# Minibinder variants against a bacterial 2Fe-2S ferredoxin-type domain-containing protein

Target sequence: MPLISFKKNMPAIEVPAGTVLMTALLEAGLPVASSCDGDGVCAKCKIIIVDGKQNLSAENDTENFLREKNGLSSEVRISCQTRVQGDITIDATYW

Starting binder: GEKEMMKILIKNFDIIYKKLKKDPKVRKLMFDEVKKQNWAGFKSEEDLVEDVEDMKDAISFLLKKGLPISKRLANRAIRFIEVFKKVN

The predicted pose of the binder on its target:
């Protein structure tokens, strides 16, 4: 099962492969910023991928749109549009 | 159809956005109503204005790409419009 590890000193989370990153974090009790509840409107649910970018689903058209509109750097993913396929290490500015 | 609904939604959001930018009283009333209804993610009047613009842009993107609008997103759009009509 994919392991989500954190740059900050928080316990890692195990999730099934294909789990939506935003859902995994919210179910684990972590705050994920959002005003659209994962509908691909806001970019507030952005997550920094510290390690394991290749272990995430490819960016879809919605994520590409949000990236361009909001000027997001390449190490950031929109967690509501991203599925976890393998081990990652992540951080967020709002943790 | 769905494309016509998206065109109507986009036009409504353009109107809402312009009103909120121009009229601080309506902006505050809409923000207060959103807080009263316990909408998540609105910490300031500026957040509300940004989210209205984001809604317009997201629906415009879907229309331009020929992508469907989800029921959740359509319902969220309707909620924005209903609150705006209540306070304007």
């Amino acid at each position: 099962m994919p392991l989500i590890s954190f740059k900050k000193n928080m316990p890692a989370i195990e999730v099934p492969a294909g789990t939506v990153l935003m859902t995994a974090l919210l179910e684990a009790g972590l705050p994920v910023a959002s005003s659209c509840d994962g509908d691909g409107v806001c970019a507030k649910c952005k997550i920094i991928i510290v390690d394991g970018k290749q272990n995430l689903s490819a960016e879809n058209d919605t994520e590409n749109f949000l990236r361009e509109k909001n000027g997001l750097s390449s190490e950031v993913r929109i967690s509501c549009q991203t599925r976890v396929q393998g081990d990652i290490t992540i951080d967020a500015t709002y943790w | 159809g769905e494309k016509e609904m998206m065109k109507i939604l986009i036009k409504n959001f353009d109107i809402i956005y312009k009103k909120l930018k121009k009229d601080p009283k309506v902006r505050k009333l809409m923000f207060d109503e959103v807080k009263k209804q316990n909408w998540a993610g609105f910490k300031s009047e500026e957040d509300l204005v940004e989210d209205v613009e984001d809604m317009k842009d997201a629906i415009s993107f879907l229309l331009k790409k020929g992508l469907p609008i989800s029921k959740r997103l359509a319902n969220r759009a309707i909620r924005f419009i209903e609150v705006f009509k209540k306070v304007n």

Nothing here is measured: all structures and effects on binding are computed predictions.

## Binder helices 3 and 4

The first design, Asp54Glu with Asp57Asn, is predicted to hurt binding relative to the start. Both original aspartates, on helix 3, form salt bridges with target Lys69. Lengthening one and neutralizing the other probably disturbs that pairing, though the variant has no reliable pose to confirm it.

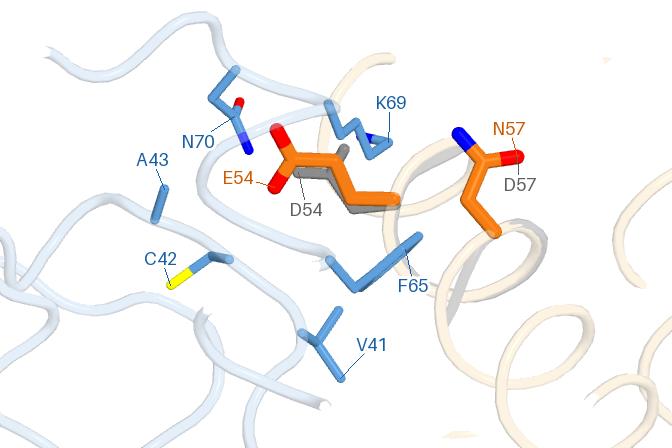
Asp54Glu and Asp57Asn overlaid on the earlier pose near target Lys69, with old side chains gray, new ones orange and target residues blue. Throughout, dashed lines are the polar contacts of just the one model drawn; the discussion ignores those that don't recur across predictions.

With Arg72Glu and Arg76Tyr, the complex is expected to be less stable. These helix 4 arginines hydrogen-bond to the target backbone, and Arg72 pairs with target Asp39. The new placement is uncertain, but glutamate would plausibly repel that aspartate.

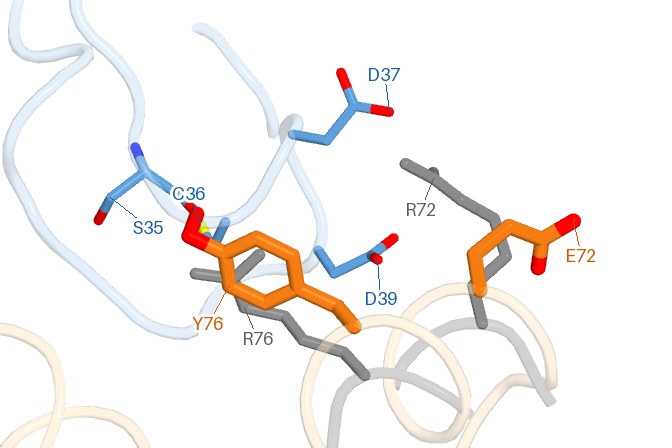
Arg72Glu and Arg76Tyr beside target Ser35, Cys36, Asp37 and Asp39.

In this model, Asp57Tyr with Phe61Asn leaves the binder worse at binding, with no dependable pose. The mutations remove a charge partner for target Lys69 and a ring resting against target Asp61, Thr62 and Phe65. Either loss could matter.

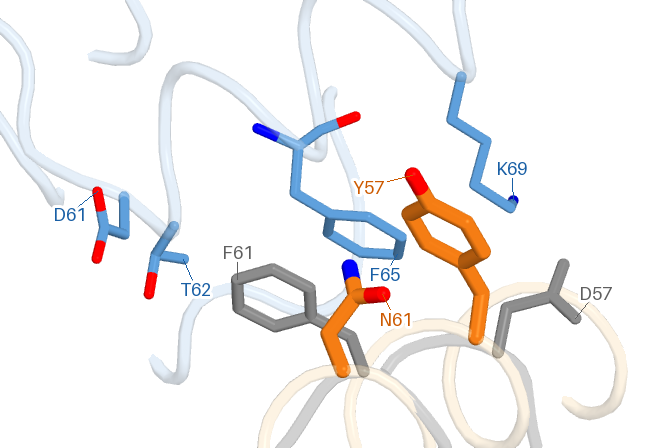
Asp57Tyr and Phe61Asn overlaid on the earlier pose near target Phe65 and Lys69.

Carrying Phe42Ile and Asp57Asn, the binder is predicted to bind less well than the incumbent, still the starting design, and cannot be placed reliably. Its loop residue Phe42 only grazes target Ser35, so the missing charge opposite target Lys69 is the likelier cause.

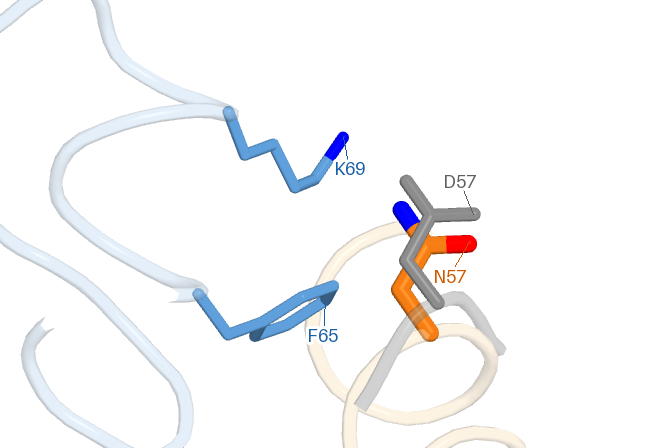
Asp57Asn beside target Phe65 and Lys69.

## Around the target loop from Ser34 to Lys44

With Phe42Pro and Arg76Lys, predicted binding improves, making this the incumbent. Arg76 hydrogen-bonds to the backbone of target Ser35, whereas Lys76 bonds to that of Cys36 and adds a salt bridge to target Asp39. Pro42 makes no lasting contact but may reshape its loop, and target Lys44 switches from binder Gly41 to Asp47. Either mutation could be responsible.

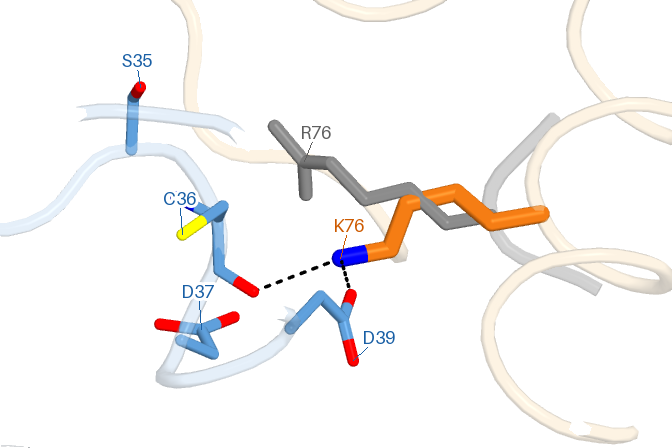
Arg76Lys beside target Ser35, Cys36 and Asp39.

Arg72Asn with Leu73Tyr seems to hurt modelled binding badly, and no trustworthy pose emerges. Asparagine cannot keep the salt bridge to target Asp39, and tyrosine may be too bulky where leucine meets target Val41.

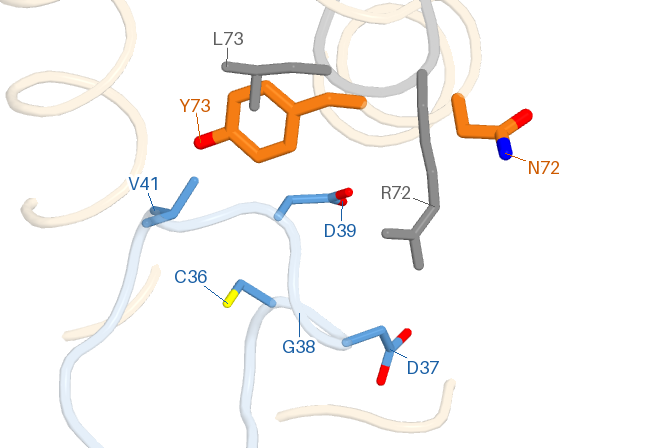
Arg72Asn and Leu73Tyr near target Asp37, Asp39 and Val41.

If the binder acquires Asp51Leu and Glu53Arg, the predicted complex is far more stable, and both are carried forward. Position 51 trades a hydrogen bond to target Ser35 for packing against Ser35 and Cys36, perhaps avoiding the cost of burying a charge. Binder Gly41 gains a backbone hydrogen bond with target Ser35, and binder Glu50 pairs with target Lys44. Arg53 puts a positive charge near target Lys69, which Glu53 hardly reaches, so leucine looks the likelier contributor, though it is not tested alone.

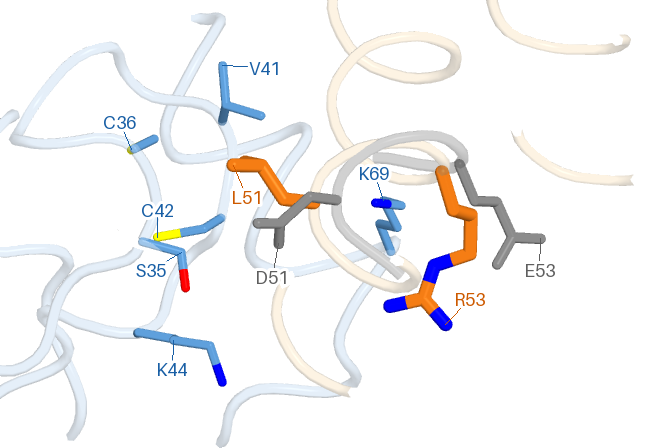
Asp51Leu and Glu53Arg with target Ser35, Cys36, Lys44 and Lys69.

Trp39Ile with Asp47Glu appears, in the model, to make a better binder, which becomes the incumbent. Glu47 keeps the salt bridge to target Lys44 and also packs against it, presumably through its extra reach. Either residue at binder position 39 only brushes target Asp37. Elsewhere, binder Lys43 hydrogen-bonds to the backbone of target Ser34, and binder Arg72 settles against target Asp39.

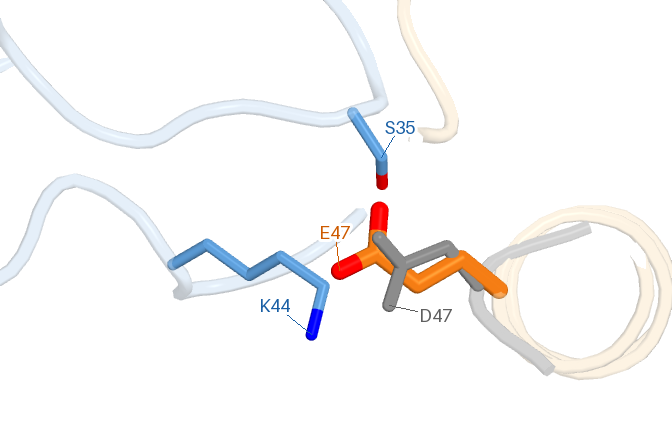
Asp47Glu beside target Ser35 and Lys44.

## The target's Phe65 helix and the neighboring loop

Carrying Phe61Val and Leu67Asn, the binder falls far below the incumbent in predicted binding. Valine still reaches target Phe65 but loses the ring's contact with target Asp61, which binder position 67 only skims before and after. Packing against target Lys69 and Val41 also thins, suggesting that the ring helps seat the binder.

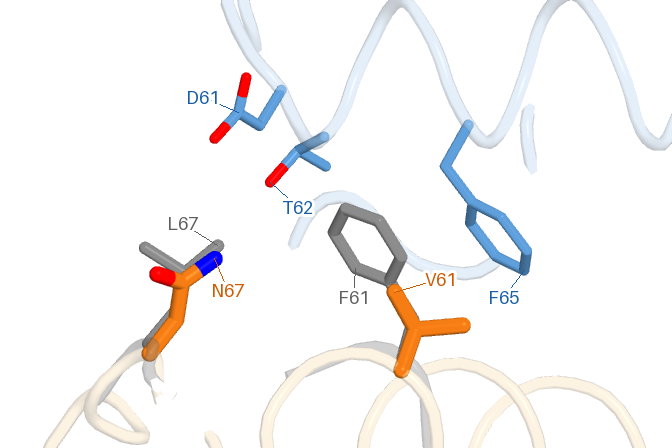
Phe61Val and Leu67Asn near target Asp61, Thr62 and Phe65.

As for Gly41Asn with Asp57Tyr, computed binding suffers greatly. Asn41 preserves the backbone bond to target Ser35, while Tyr57 lies against target Lys69 without a salt bridge. Binder Leu73 loses its packing and Lys76 its backbone hydrogen bond, so the disturbance seems to spread to helix 4.

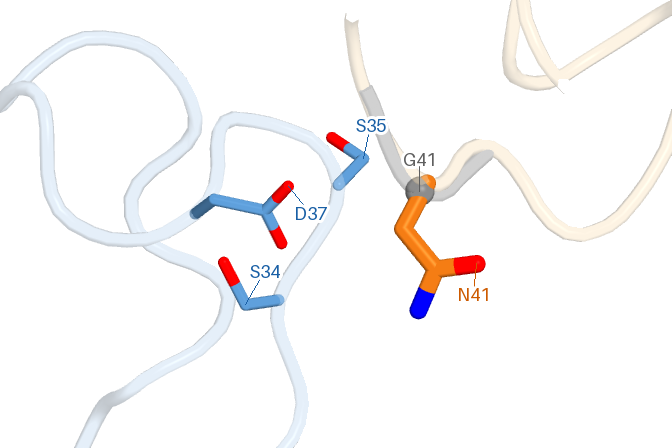
Gly41Asn beside target Ser34, Ser35 and Asp37.

Arg72Tyr with Lys76Asn is predicted to hurt binding severely. Both salt bridges to target Asp39 disappear: tyrosine scarcely reaches it, and asparagine offers only a hydrogen bond. This acidic stretch apparently needs positive partners.

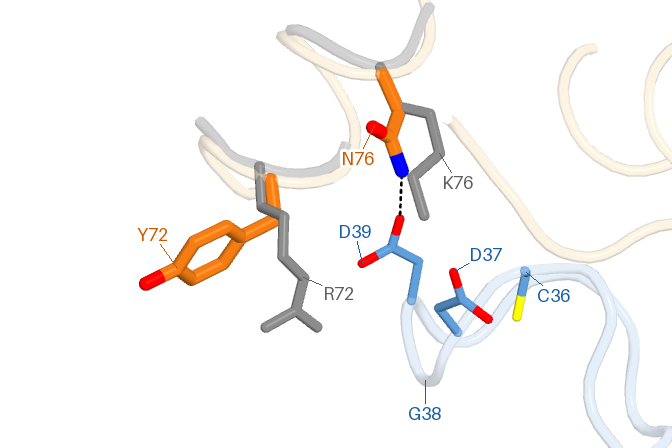
Arg72Tyr and Lys76Asn near target Cys36 through Asp39.

Given Asp54Val and Phe61Met, the complex is expected to be much less stable. Val54 keeps the contact with target Val41 but cannot pair with target Lys69, and Met61 holds target Phe65 but not Asp61. Binder Glu47 loses its salt bridge too, so both charge pairing and packing may contribute.

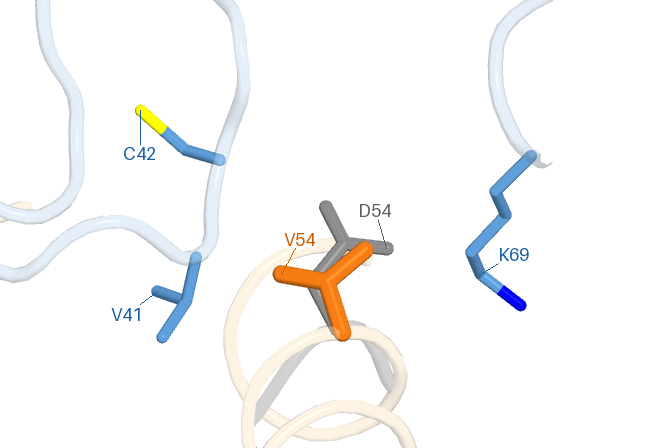
Asp54Val beside target Val41, Cys42 and Lys69.

## The patch at target Cys36 and Val41, and its charged rim

In the model, Leu51Met with Lys76His leaves the binder far worse at binding. Methionine covers the same target residues as leucine, but histidine, usually neutral, reduces the salt bridge with target Asp39 to a hydrogen bond. The binder loop also loses its bonds to target Ser34 and Ser35, and a new bridge from binder Arg72 to target Asp37 evidently does not compensate.

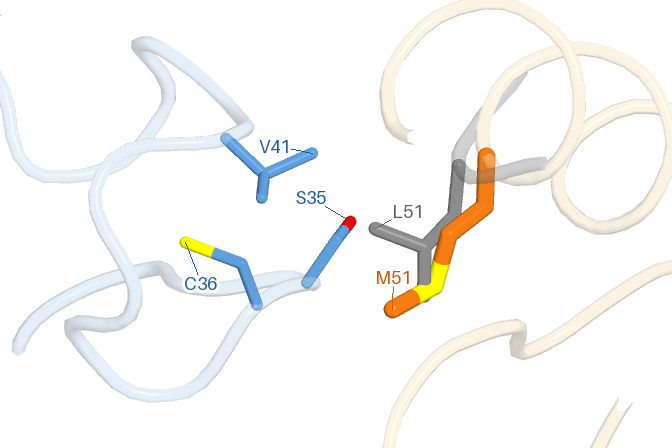
Leu51Met beside target Ser35, Cys36 and Val41.

Carrying Ala58Leu and Leu73Ile, the binder is about level in predicted binding with the incumbent, which stays. Leu58 packs against target Val41 and Phe65, which alanine hardly reaches, while Ile73 gives up leucine's contact with that valine. The gain and loss may cancel.

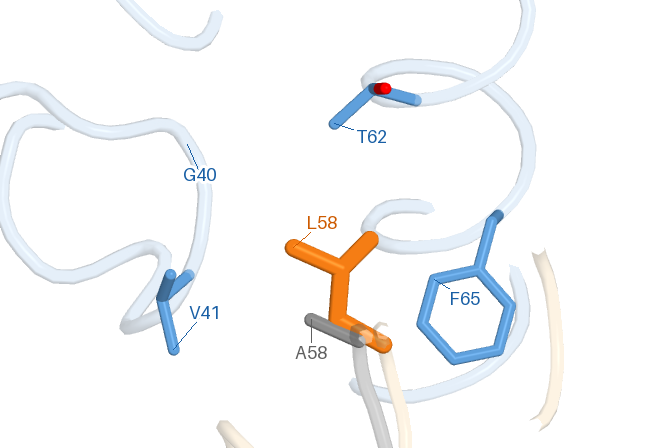
Ala58Leu near target Val41 and Phe65.

With Leu51Gln and Asp57Leu, modelled binding suffers heavily, and the pose is unresolved. Judging from the incumbent, glutamine brings a polar group to the packing site at target Ser35 and Cys36, while Leu57 deprives target Lys69 of a charge partner.

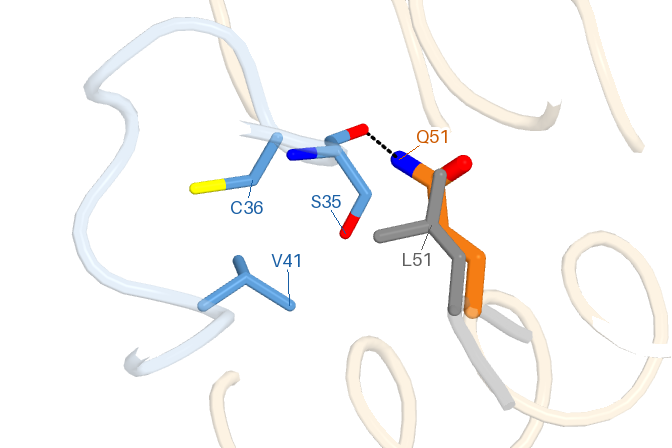
Leu51Gln beside target Ser35, Cys36 and Val41.

Glu47Tyr with Lys76Met seems to weaken predicted binding. The new side chains rest against target Lys44 and Asp39 respectively, but both salt bridges go, along with hydrogen bonds to the target backbone at Cys36 and Ser34. Packing seems a poor substitute for charge here.

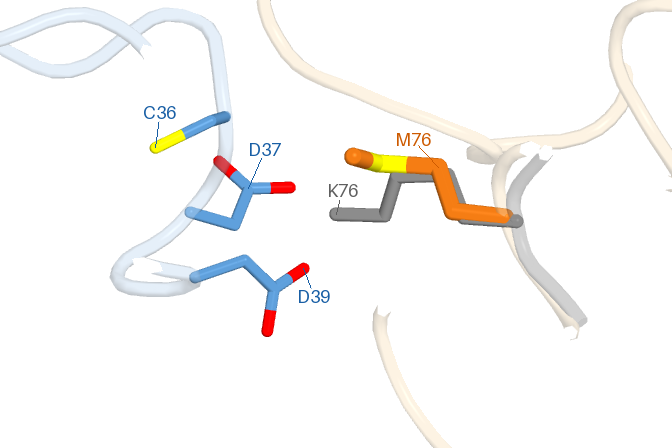
Lys76Met near target Cys36, Asp37 and Asp39.

Should the binder take on Leu51Glu and Phe61Val, the computed complex is far less stable, with no convincing pose. Glutamate probably buries a charge against target Ser35 and Cys36, and valine again removes the ring facing target Phe65.

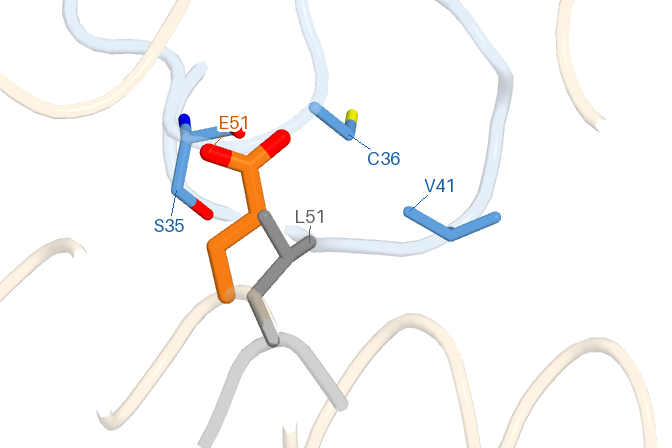
Leu51Glu beside target Ser35, Cys36 and Val41.

Glu50Asp with Lys76Arg appears to leave the modelled binder worse at binding. The shorter Asp50 no longer holds target Lys44. Arg76 keeps lysine's contacts and adds a salt bridge to target Asp37, so the contacts point to position 50, although arginine may carry a cost they do not show.

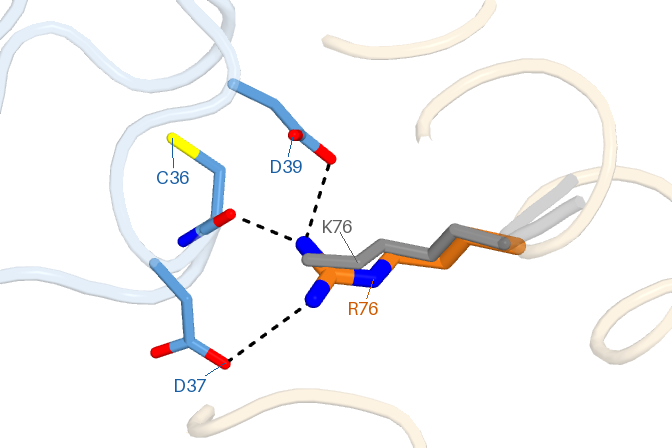
Lys76Arg near target Cys36, Asp37 and Asp39.

## The whole interface

The best design combines Trp39Ile, Phe42Pro, Asp47Glu, Asp51Leu, Glu53Arg and Arg76Lys. It is predicted to bind far better than the start, with a confidently modelled interface.

Final binder: GEKEMMKILIKNFDIIYKKLKKDPKVRKLMFDEVKKQNIAGPKSEEELVELVRDMKDAISFLLKKGLPISKRLANKAIRFIEVFKKVN

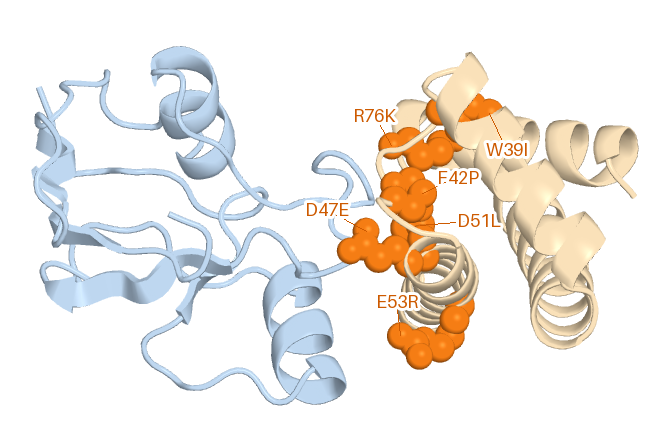
The final complex, with the target pale blue, the binder pale orange and side chains that differ from the start as orange spheres.

The predictions favor a hydrophobic center on the binder: Leu51 against target Ser35 and Cys36, Met55 and Leu73 against target Val41, and aromatic Phe61 against target Asp61 and Phe65. Around it they favor complementary charges of suitable length: glutamates at 47 and 50 for target Lys44, aspartates at 54 and 57 for target Lys69, and Arg72 and Lys76 for target Asp39. Binder Gly41 and Lys43 add hydrogen bonds to the target backbone.

Because the mutations come in pairs, these single-position preferences are inferences. On that basis, the predictions argue against polar or acidic side chains at binder position 51, replacing the ring at 61, shortening the glutamates, and removing the complementary charges that face target Asp39, Lys44 and Lys69.